# A nanobody against a Chloroflexota antibiotic biosynthesis monooxygenase

Our target was the antibiotic biosynthesis monooxygenase of a Chloroflexota bacterium.

Target sequence: MAEVAIVRRVFLLPGREADALAWLHHTEPLRRAAGQTRQFVVRGLIDSHEYQWIQFWRSYEAYDTWRRGPTRADLNDQRGRFMTHEPTRAYDVVE

Starting nanobody, numbered sequentially along the chain: EVQLVESGGGLVQAGGSLRLSCVASGITVSGRFMAWYRQPPGNERDWVATIVKSSLVYADSVKGRFTVSRDNAKNTLYLQMNSLEPEDTATYYCWDGEASIWGQGTLVTVSS

In silico complex, binder last:
Amino acid sequence: MAEVAIVRRVFLLPGREADALAWLHHTEPLRRAAGQTRQFVVRGLIDSHEYQWIQFWRSYEAYDTWRRGPTRADLNDQRGRFMTHEPTRAYDVVE
Amino acid sequence: EVQLVESGGGLVQAGGSLRLSCVASGITVSGRFMAWYRQPPGNERDWVATIVKSSLVYADSVKGRFTVSRDNAKNTLYLQMNSLEPEDTATYYCWDGEASIWGQGTLVTVSS
């Protein structure tokens, strides 16, 4: 099954940036247990208020199962305390 | 002020069991995003398990051997460790995900 990239632009709430980054870091193991293979959180060089949360998953099916699962639902209440986000975009990894 | 205090570590033979406790103050553990980590000597801190609301997730290396639970009346998070192996030797830390606070750690040494 083909690896996919799941990309989401996020904006970390003012005064909560360290907490937001900690949340992204400490929730990664839960995603890895569900099939995430790696992630990157990158900050805009031009617009330092913009971040991209780039996730790689072993398959879209694994991501979709996680997306609809109870653990992600339990985490959703906390994410909104630290950041806002745009809709997710999904890509095949071609190279 | 949020504080987490781990206890229950010690020396145990391979195959043995220990239960670690993390007593919280300044917060209520019920439903809260909390986790156990461990730091083997000379290595980085590794994730062990997470509890958030009713969800429990374990690292592959401990799945089936370790169990996380909480006692809301005692405001305590537990890590039950069974079938311990020398590779489980580490300082174990409790972590609170809402305040981003660590406990001081409790040392577990598993002898072969």
């Amino acid at each position: 099954m083909a690896e996919v990239a799941i990309v989401r632009r996020v904006f970390l709430l003012p005064g909560r940036e360290a907490d937001a980054l900690a949340w992204l870091h400490h929730t990664e193991p839960l995603r890895r247990a569900a099939g995430q293979t790696r992630q990157f959180v990158v900050r805009g060089l031009i617009d330092s208020h913009e971040y991209q949360w780039i996730q790689f998953w072993r398959s879209y099916e694994a991501y979709d199962t996680w997306r609809r699962g109870p653990t992600r639902a339990d985490l959703n209440d906390q994410r909104g305390r630290f950041m806002t986000h745009e809709p997710t975009r999904a890509y095949d990894v071609v190279e | 002020e949020v504080q987490l205090v781990e206890s229950g570590g010690g020396l145990v033979q391979a195959g043995g069991s220990l239960r670690l406790s993390c007593v919280a103050s300044g917060i209520t553990v019920s439903g809260r995003f909390m986790a156990w980590y461990r730091q083997p000597p000379g290595n980085e801190r590794d994730w062990v398990a997470t509890i958030v609301k009713s969800s429990l997730v374990y690292a592959d290396s401990v799945k089936g051997r370790f169990t996380v639970s909480r006692d809301n009346a005692k405001n305590t998070l537990y890590l039950q460790m069974n079938s311990l192996e020398p590779e489980d030797t580490a300082t174990y830390y409790c972590w609170d995900g809402e305040a981003s606070i660590w406990g001081q750690g409790t040392l577990v040494t598993v002898s072969s």

Nothing here was measured: the structures were modelled, and every effect on binding is a computational judgment of the predicted interface.

## Trial 1: Lys53Arg

We began in the binder's CDR2, where Lys53 lay against target Asp74 and Asp77 and formed a salt bridge with the latter. Arginine was predicted to be harmless, though no improvement. It made the same contacts, as one long, positive side chain might in place of another. The starting design remained the reference, meaning the best design so far.

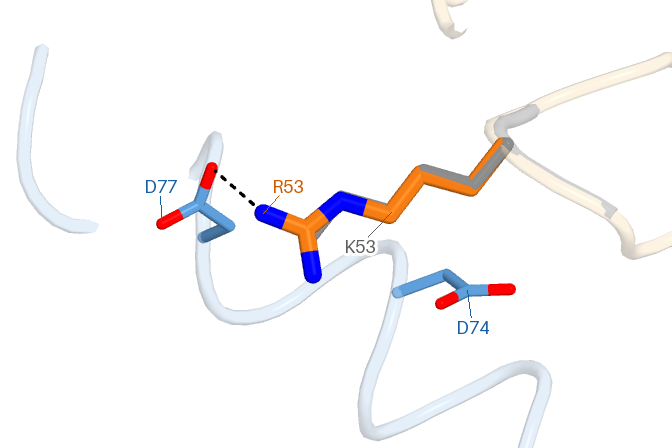
Lys53Arg beside target Asp74 and Asp77, with the old side chain in gray, the new one in orange and target residues in blue. Throughout, dashed lines are the polar contacts of just the one model drawn; the description keeps to bonds found in a majority of the models.

## Trial 2: Ser55Ala

Two positions along, binder Ser55 hydrogen-bonded to target Thr71 and Asp74 and rested against Thr71. With alanine, computed binding went down. The Thr71 packing survived, but both hydrogen bonds left with the hydroxyl. Neighboring Ser54 picked up bonds to target Asp74, apparently too little to compensate.

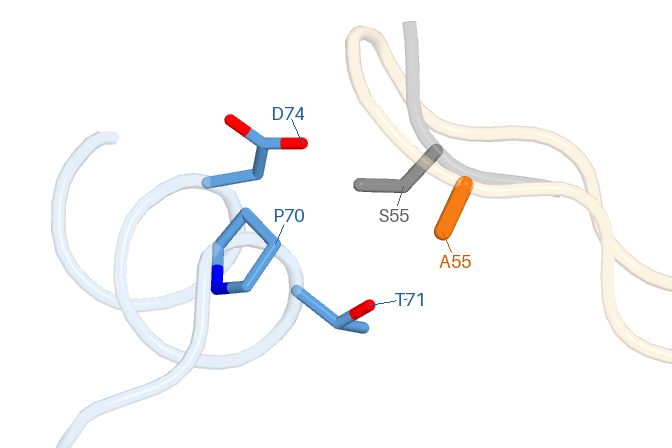
Ser55Ala with target Pro70, Thr71 and Asp74.

## Trial 3: Ser55Gln

Next, that same serine, with its bonds to target Thr71 and Asp74, became glutamine. This was a poorer predicted binder than the reference. Glutamine touched target Pro70 and Thr71 but made neither hydrogen bond, perhaps because its polar end sat too far from the backbone.

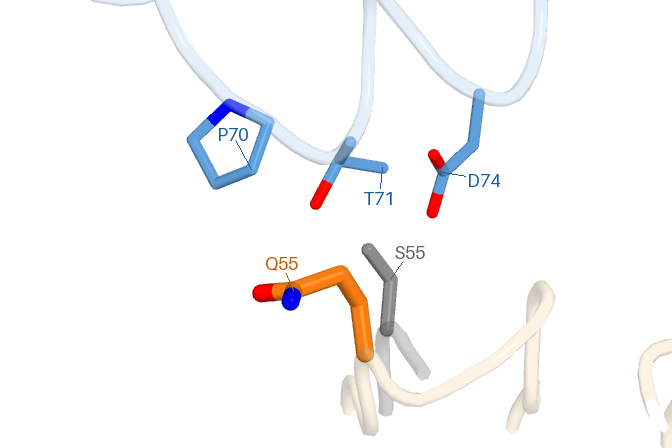
Ser55Gln with target Pro70, Thr71 and Asp74.

## Trial 4: Ser55Asn

What about asparagine, a shorter amide, in place of the serine linking target Thr71 and Asp74? The result was a predicted loss. Asparagine packed against target Pro70 and Thr71 and did bond to Asp74. Like alanine and glutamine, however, it lacked the hydrogen bond to Thr71, which suggested that this bond mattered particularly.

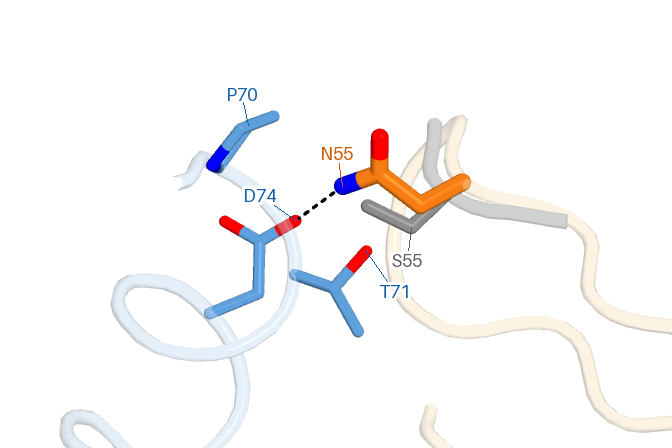
Ser55Asn with target Pro70, Thr71 and Asp74.

## Trial 5: Phe33Ser

Over in CDR1, binder Phe33 lay across target Trp23, His26, Thr27 and Gln78. Replacing it with serine was predicted to be very harmful. The nanobody could no longer be placed reliably, so we had no new contacts to read. Presumably a small polar residue could not fill the space the ring had occupied.

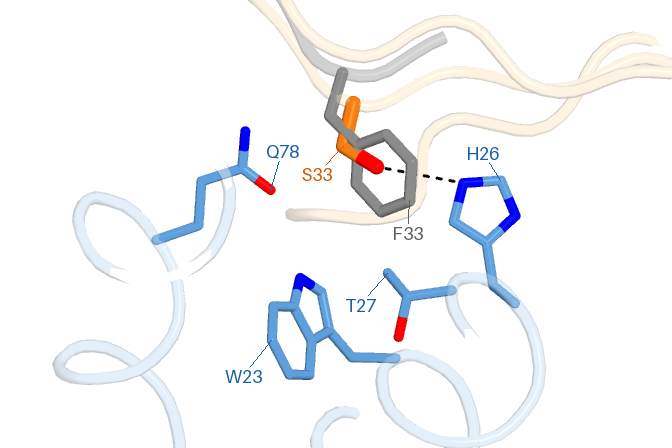
Phe33Ser with target Trp23, His26, Thr27 and Gln78.

## Trial 6: Ser55Lys

Back at binder position 55, lysine replaced the serine that bonded to target Thr71 and Asp74. Computed binding fell sharply, and no dependable arrangement of the complex emerged. You might expect a positive charge to suit the nearby aspartate, but a long chain probably could not reproduce serine's short-range bonds.

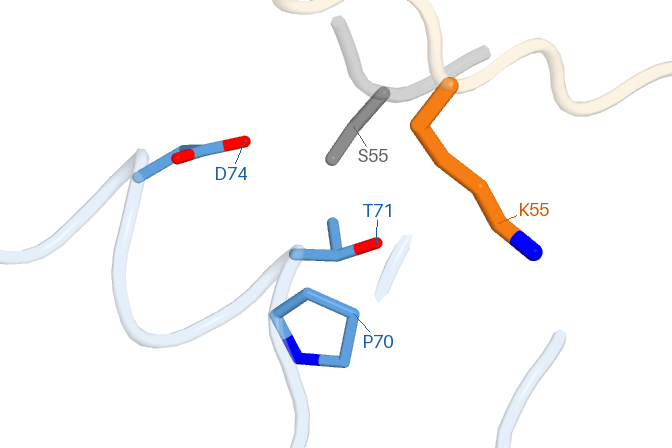
Ser55Lys with target Pro70, Thr71 and Asp74.

## Trial 7: Trp95Ser

In CDR3, binder Trp95 leaned on target His26. Changing it to serine brought a large predicted loss and left the binding mode uncertain. The broad indole ring may have both covered the histidine and supported the binder's own surrounding side chains.

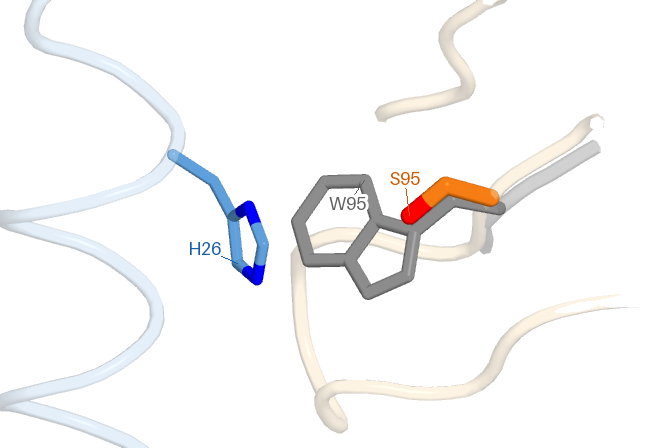
Trp95Ser with target His26.

## Trial 8: Gly97Tyr

Also in CDR3, binder Gly97 had no consistent contact with the target. Tyrosine here gave a better predicted binder, and this design became the reference.

The new side chain packed against target Trp23, His26 and Thr27 and hydrogen-bonded to the His26 backbone. Binder Phe33 gave up His26 and Thr27 and gained target Asp74 and Leu75. The tyrosine seems to have filled unused space, letting two rings share the surface.

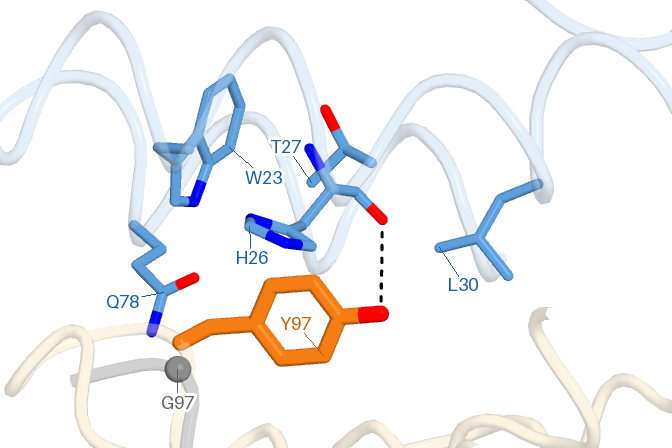
Gly97Tyr with target Trp23, His26, Thr27, Leu30 and Gln78.

## Trial 9: Lys53Gly

In this new reference, binder Lys53 held target Asp74 only through a backbone hydrogen bond. Swapping it for glycine sent computed binding steeply down. Glycine hardly reached Asp74, and binder Val52 and Ser54 lost contacts with that aspartate too. Since arginine had been tolerated earlier, the likely trouble was glycine's flexibility loosening the loop.

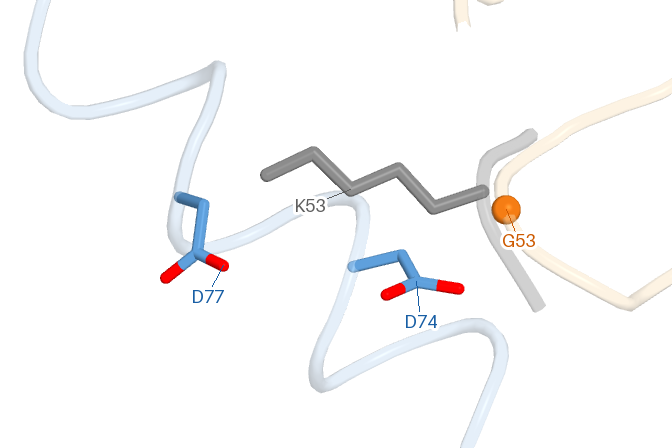
Lys53Gly with target Asp74 and Asp77.

## Trial 10: Ser54His

Next door, binder Ser54 hydrogen-bonded to target Asp74 through both backbone and side chain. Histidine was predicted to be helpful, and we carried it forward alongside Tyr97. It kept both bonds and added packing against Asp74. Its ring plausibly offered more contact surface while still supplying a donor for the carboxylate.

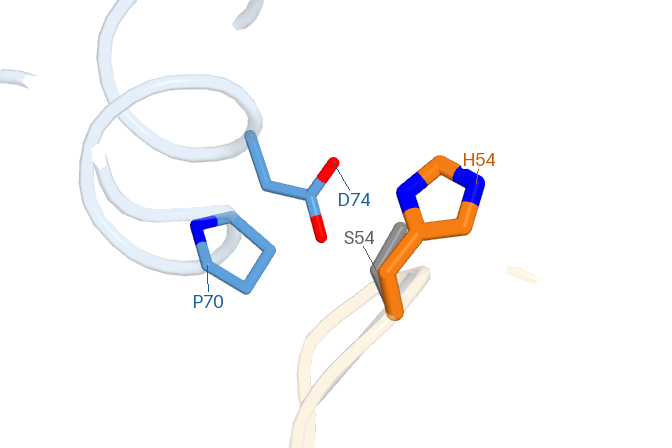
Ser54His with target Pro70 and Asp74.

## Trial 11: Met34Leu

Binder Met34, in CDR1, made no regular contact with the target. Changing it to leucine produced a predicted gain, so this mutation joined the reference.

Leucine made no regular contact either, although a hydrogen bond appeared elsewhere, between binder Ser100 and target Asp19. The contacts did not really explain the result. This position usually faces a nanobody's core, so the effect may have come through internal packing.

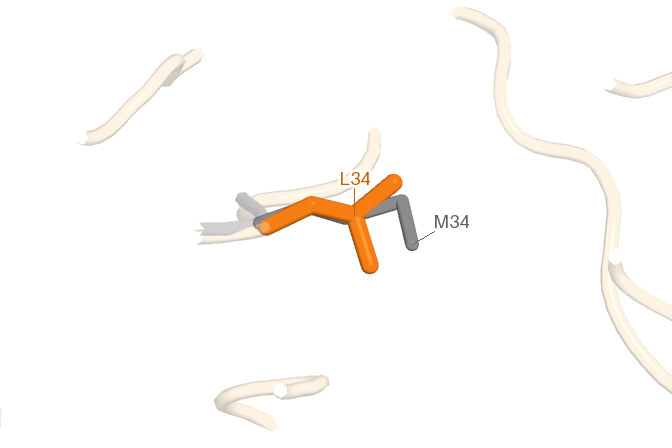
Met34Leu, with no target residue close enough to be drawn.

## Trial 12: Val52Pro

Binder Val52, in CDR2, sat against target Asp74. Proline made a much poorer predicted binder. It still touched Asp74, and binder Lys53 regained its salt bridge to target Asp77. But binder Ser55 lost its packing on target Thr71, and CDR3 lost contacts with target Ala22 and Asp19. Proline's constrained backbone may have reshaped the loop and shifted the whole nanobody.

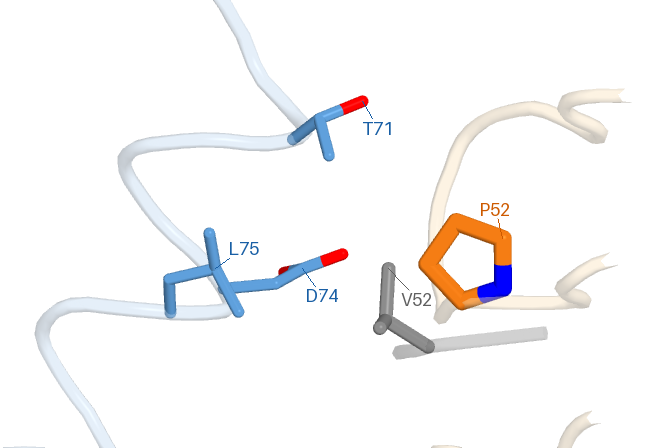
Val52Pro with target Thr71, Asp74 and Leu75.

## Trial 13: His54Lys

We returned to binder His54, which packed against target Asp74 and made two hydrogen bonds to it. With lysine, computed binding went down. Only the backbone bond remained, although binder Lys53 again formed its salt bridge to target Asp77. A well-placed side-chain hydrogen bond and close packing appeared to count for more than extra positive charge.

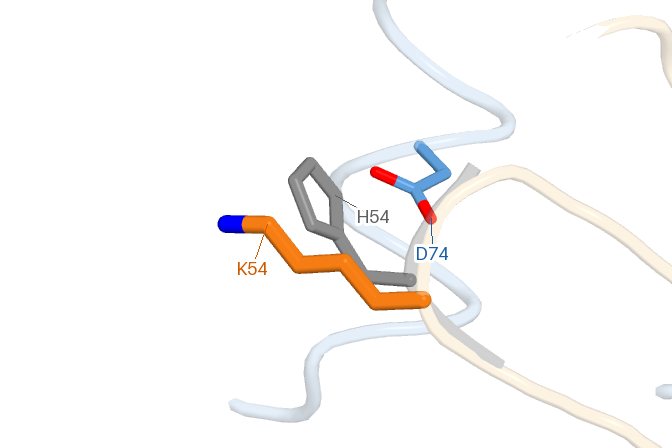
His54Lys with target Asp74.

## Trial 14: Val57Lys

Binder Val57, at the end of CDR2, packed against target Leu30. Lysine was predicted to be strongly harmful. It still touched Leu30, so the contacts alone did not account for the drop. One possibility was the cost of bringing a charge into a hydrophobic patch.

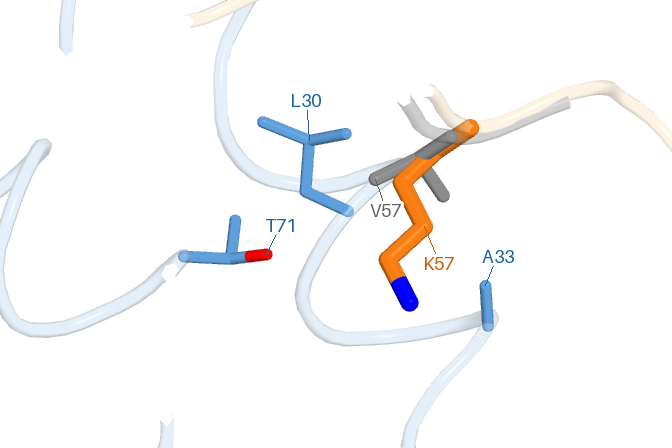
Val57Lys with target Leu30, Ala33 and Thr71.

## Trial 15: Ser100Lys

In CDR3, binder Ser100 hydrogen-bonded to target Asp19. Putting lysine there led to a large predicted loss. Yet lysine formed a salt bridge with Asp19 and packed against it and target Ala22, while binder Phe33 and Tyr97 gained contact with target Trp23. Binder Trp95 lost touch with Ala22, perhaps through crowding, but the contacts gave no clear explanation.

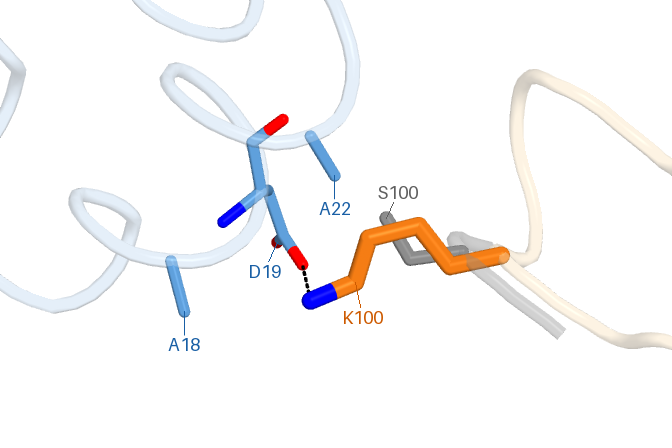
Ser100Lys with target Ala18, Asp19 and Ala22.

## Trial 16: Ser55Gly

In the reference, binder Ser55 now packed against and hydrogen-bonded to target Thr71 alone. On changing it to glycine, computed binding dropped a long way. Glycine only grazed target Thr71 and Asp74. Losing the hydroxyl's bond to Thr71 was again a likely cause, possibly compounded by a more flexible loop.

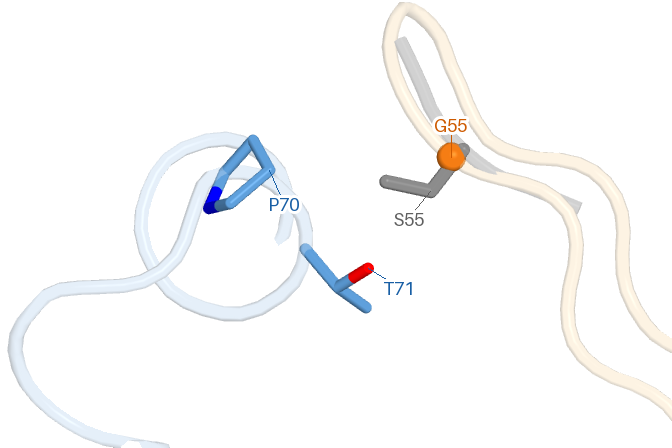
Ser55Gly with target Pro70 and Thr71.

## The final design

The best design carried Met34Leu/Ser54His/Gly97Tyr. It was a far better predicted binder than the start, and its interface was modelled with confidence.

Final sequence: EVQLVESGGGLVQAGGSLRLSCVASGITVSGRFLAWYRQPPGNERDWVATIVKHSLVYADSVKGRFTVSRDNAKNTLYLQMNSLEPEDTATYYCWDYEASIWGQGTLVTVSS

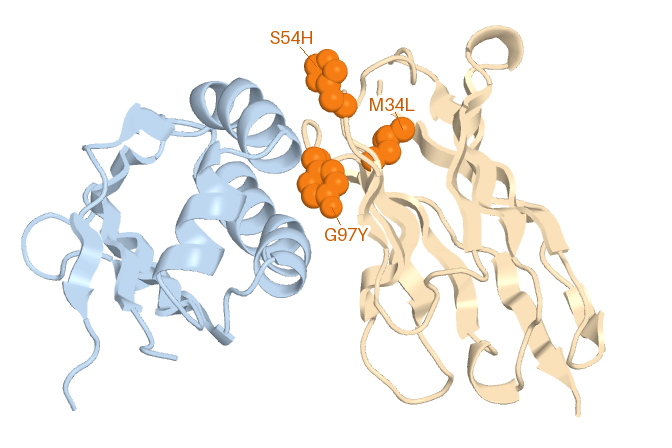
The whole final complex, with the target in pale blue, the binder in pale orange and the side chains that differ from the start as orange spheres.

## What the predictions favored

So what did this target want? On its largely helical face, the predictions favored aromatic side chains. Binder Trp95 and Tyr97 gathered around target His26, along with framework Tyr37 and Trp102, while Phe33 covered target Asp74, Leu75 and Gln78. Beside them, target Leu30 met binder Trp47, Thr50 and Val57, a patch that seemed best left uncharged.

At target Thr71 and Asp74, the predictions favored precise hydrogen bonding from CDR2. That meant serine at binder position 55, histidine at 54, valine over proline at 52, and lysine at 53, where arginine did equally well in the starting design. In CDR3, a small serine at 100 suited target Asp19, and Glu98, which was never varied, formed a salt bridge with target Arg81. Away from the interface, leucine was preferred to methionine at binder position 34.

The changes to avoid, by these predictions, were shrinking the binder's rings at 33 or 95 to serine, putting glycine at 53 or 55 or proline at 52, and introducing lysine at 54, 55, 57 or 100. Even beside the target's aspartates, fit appeared to matter more than opposite charge.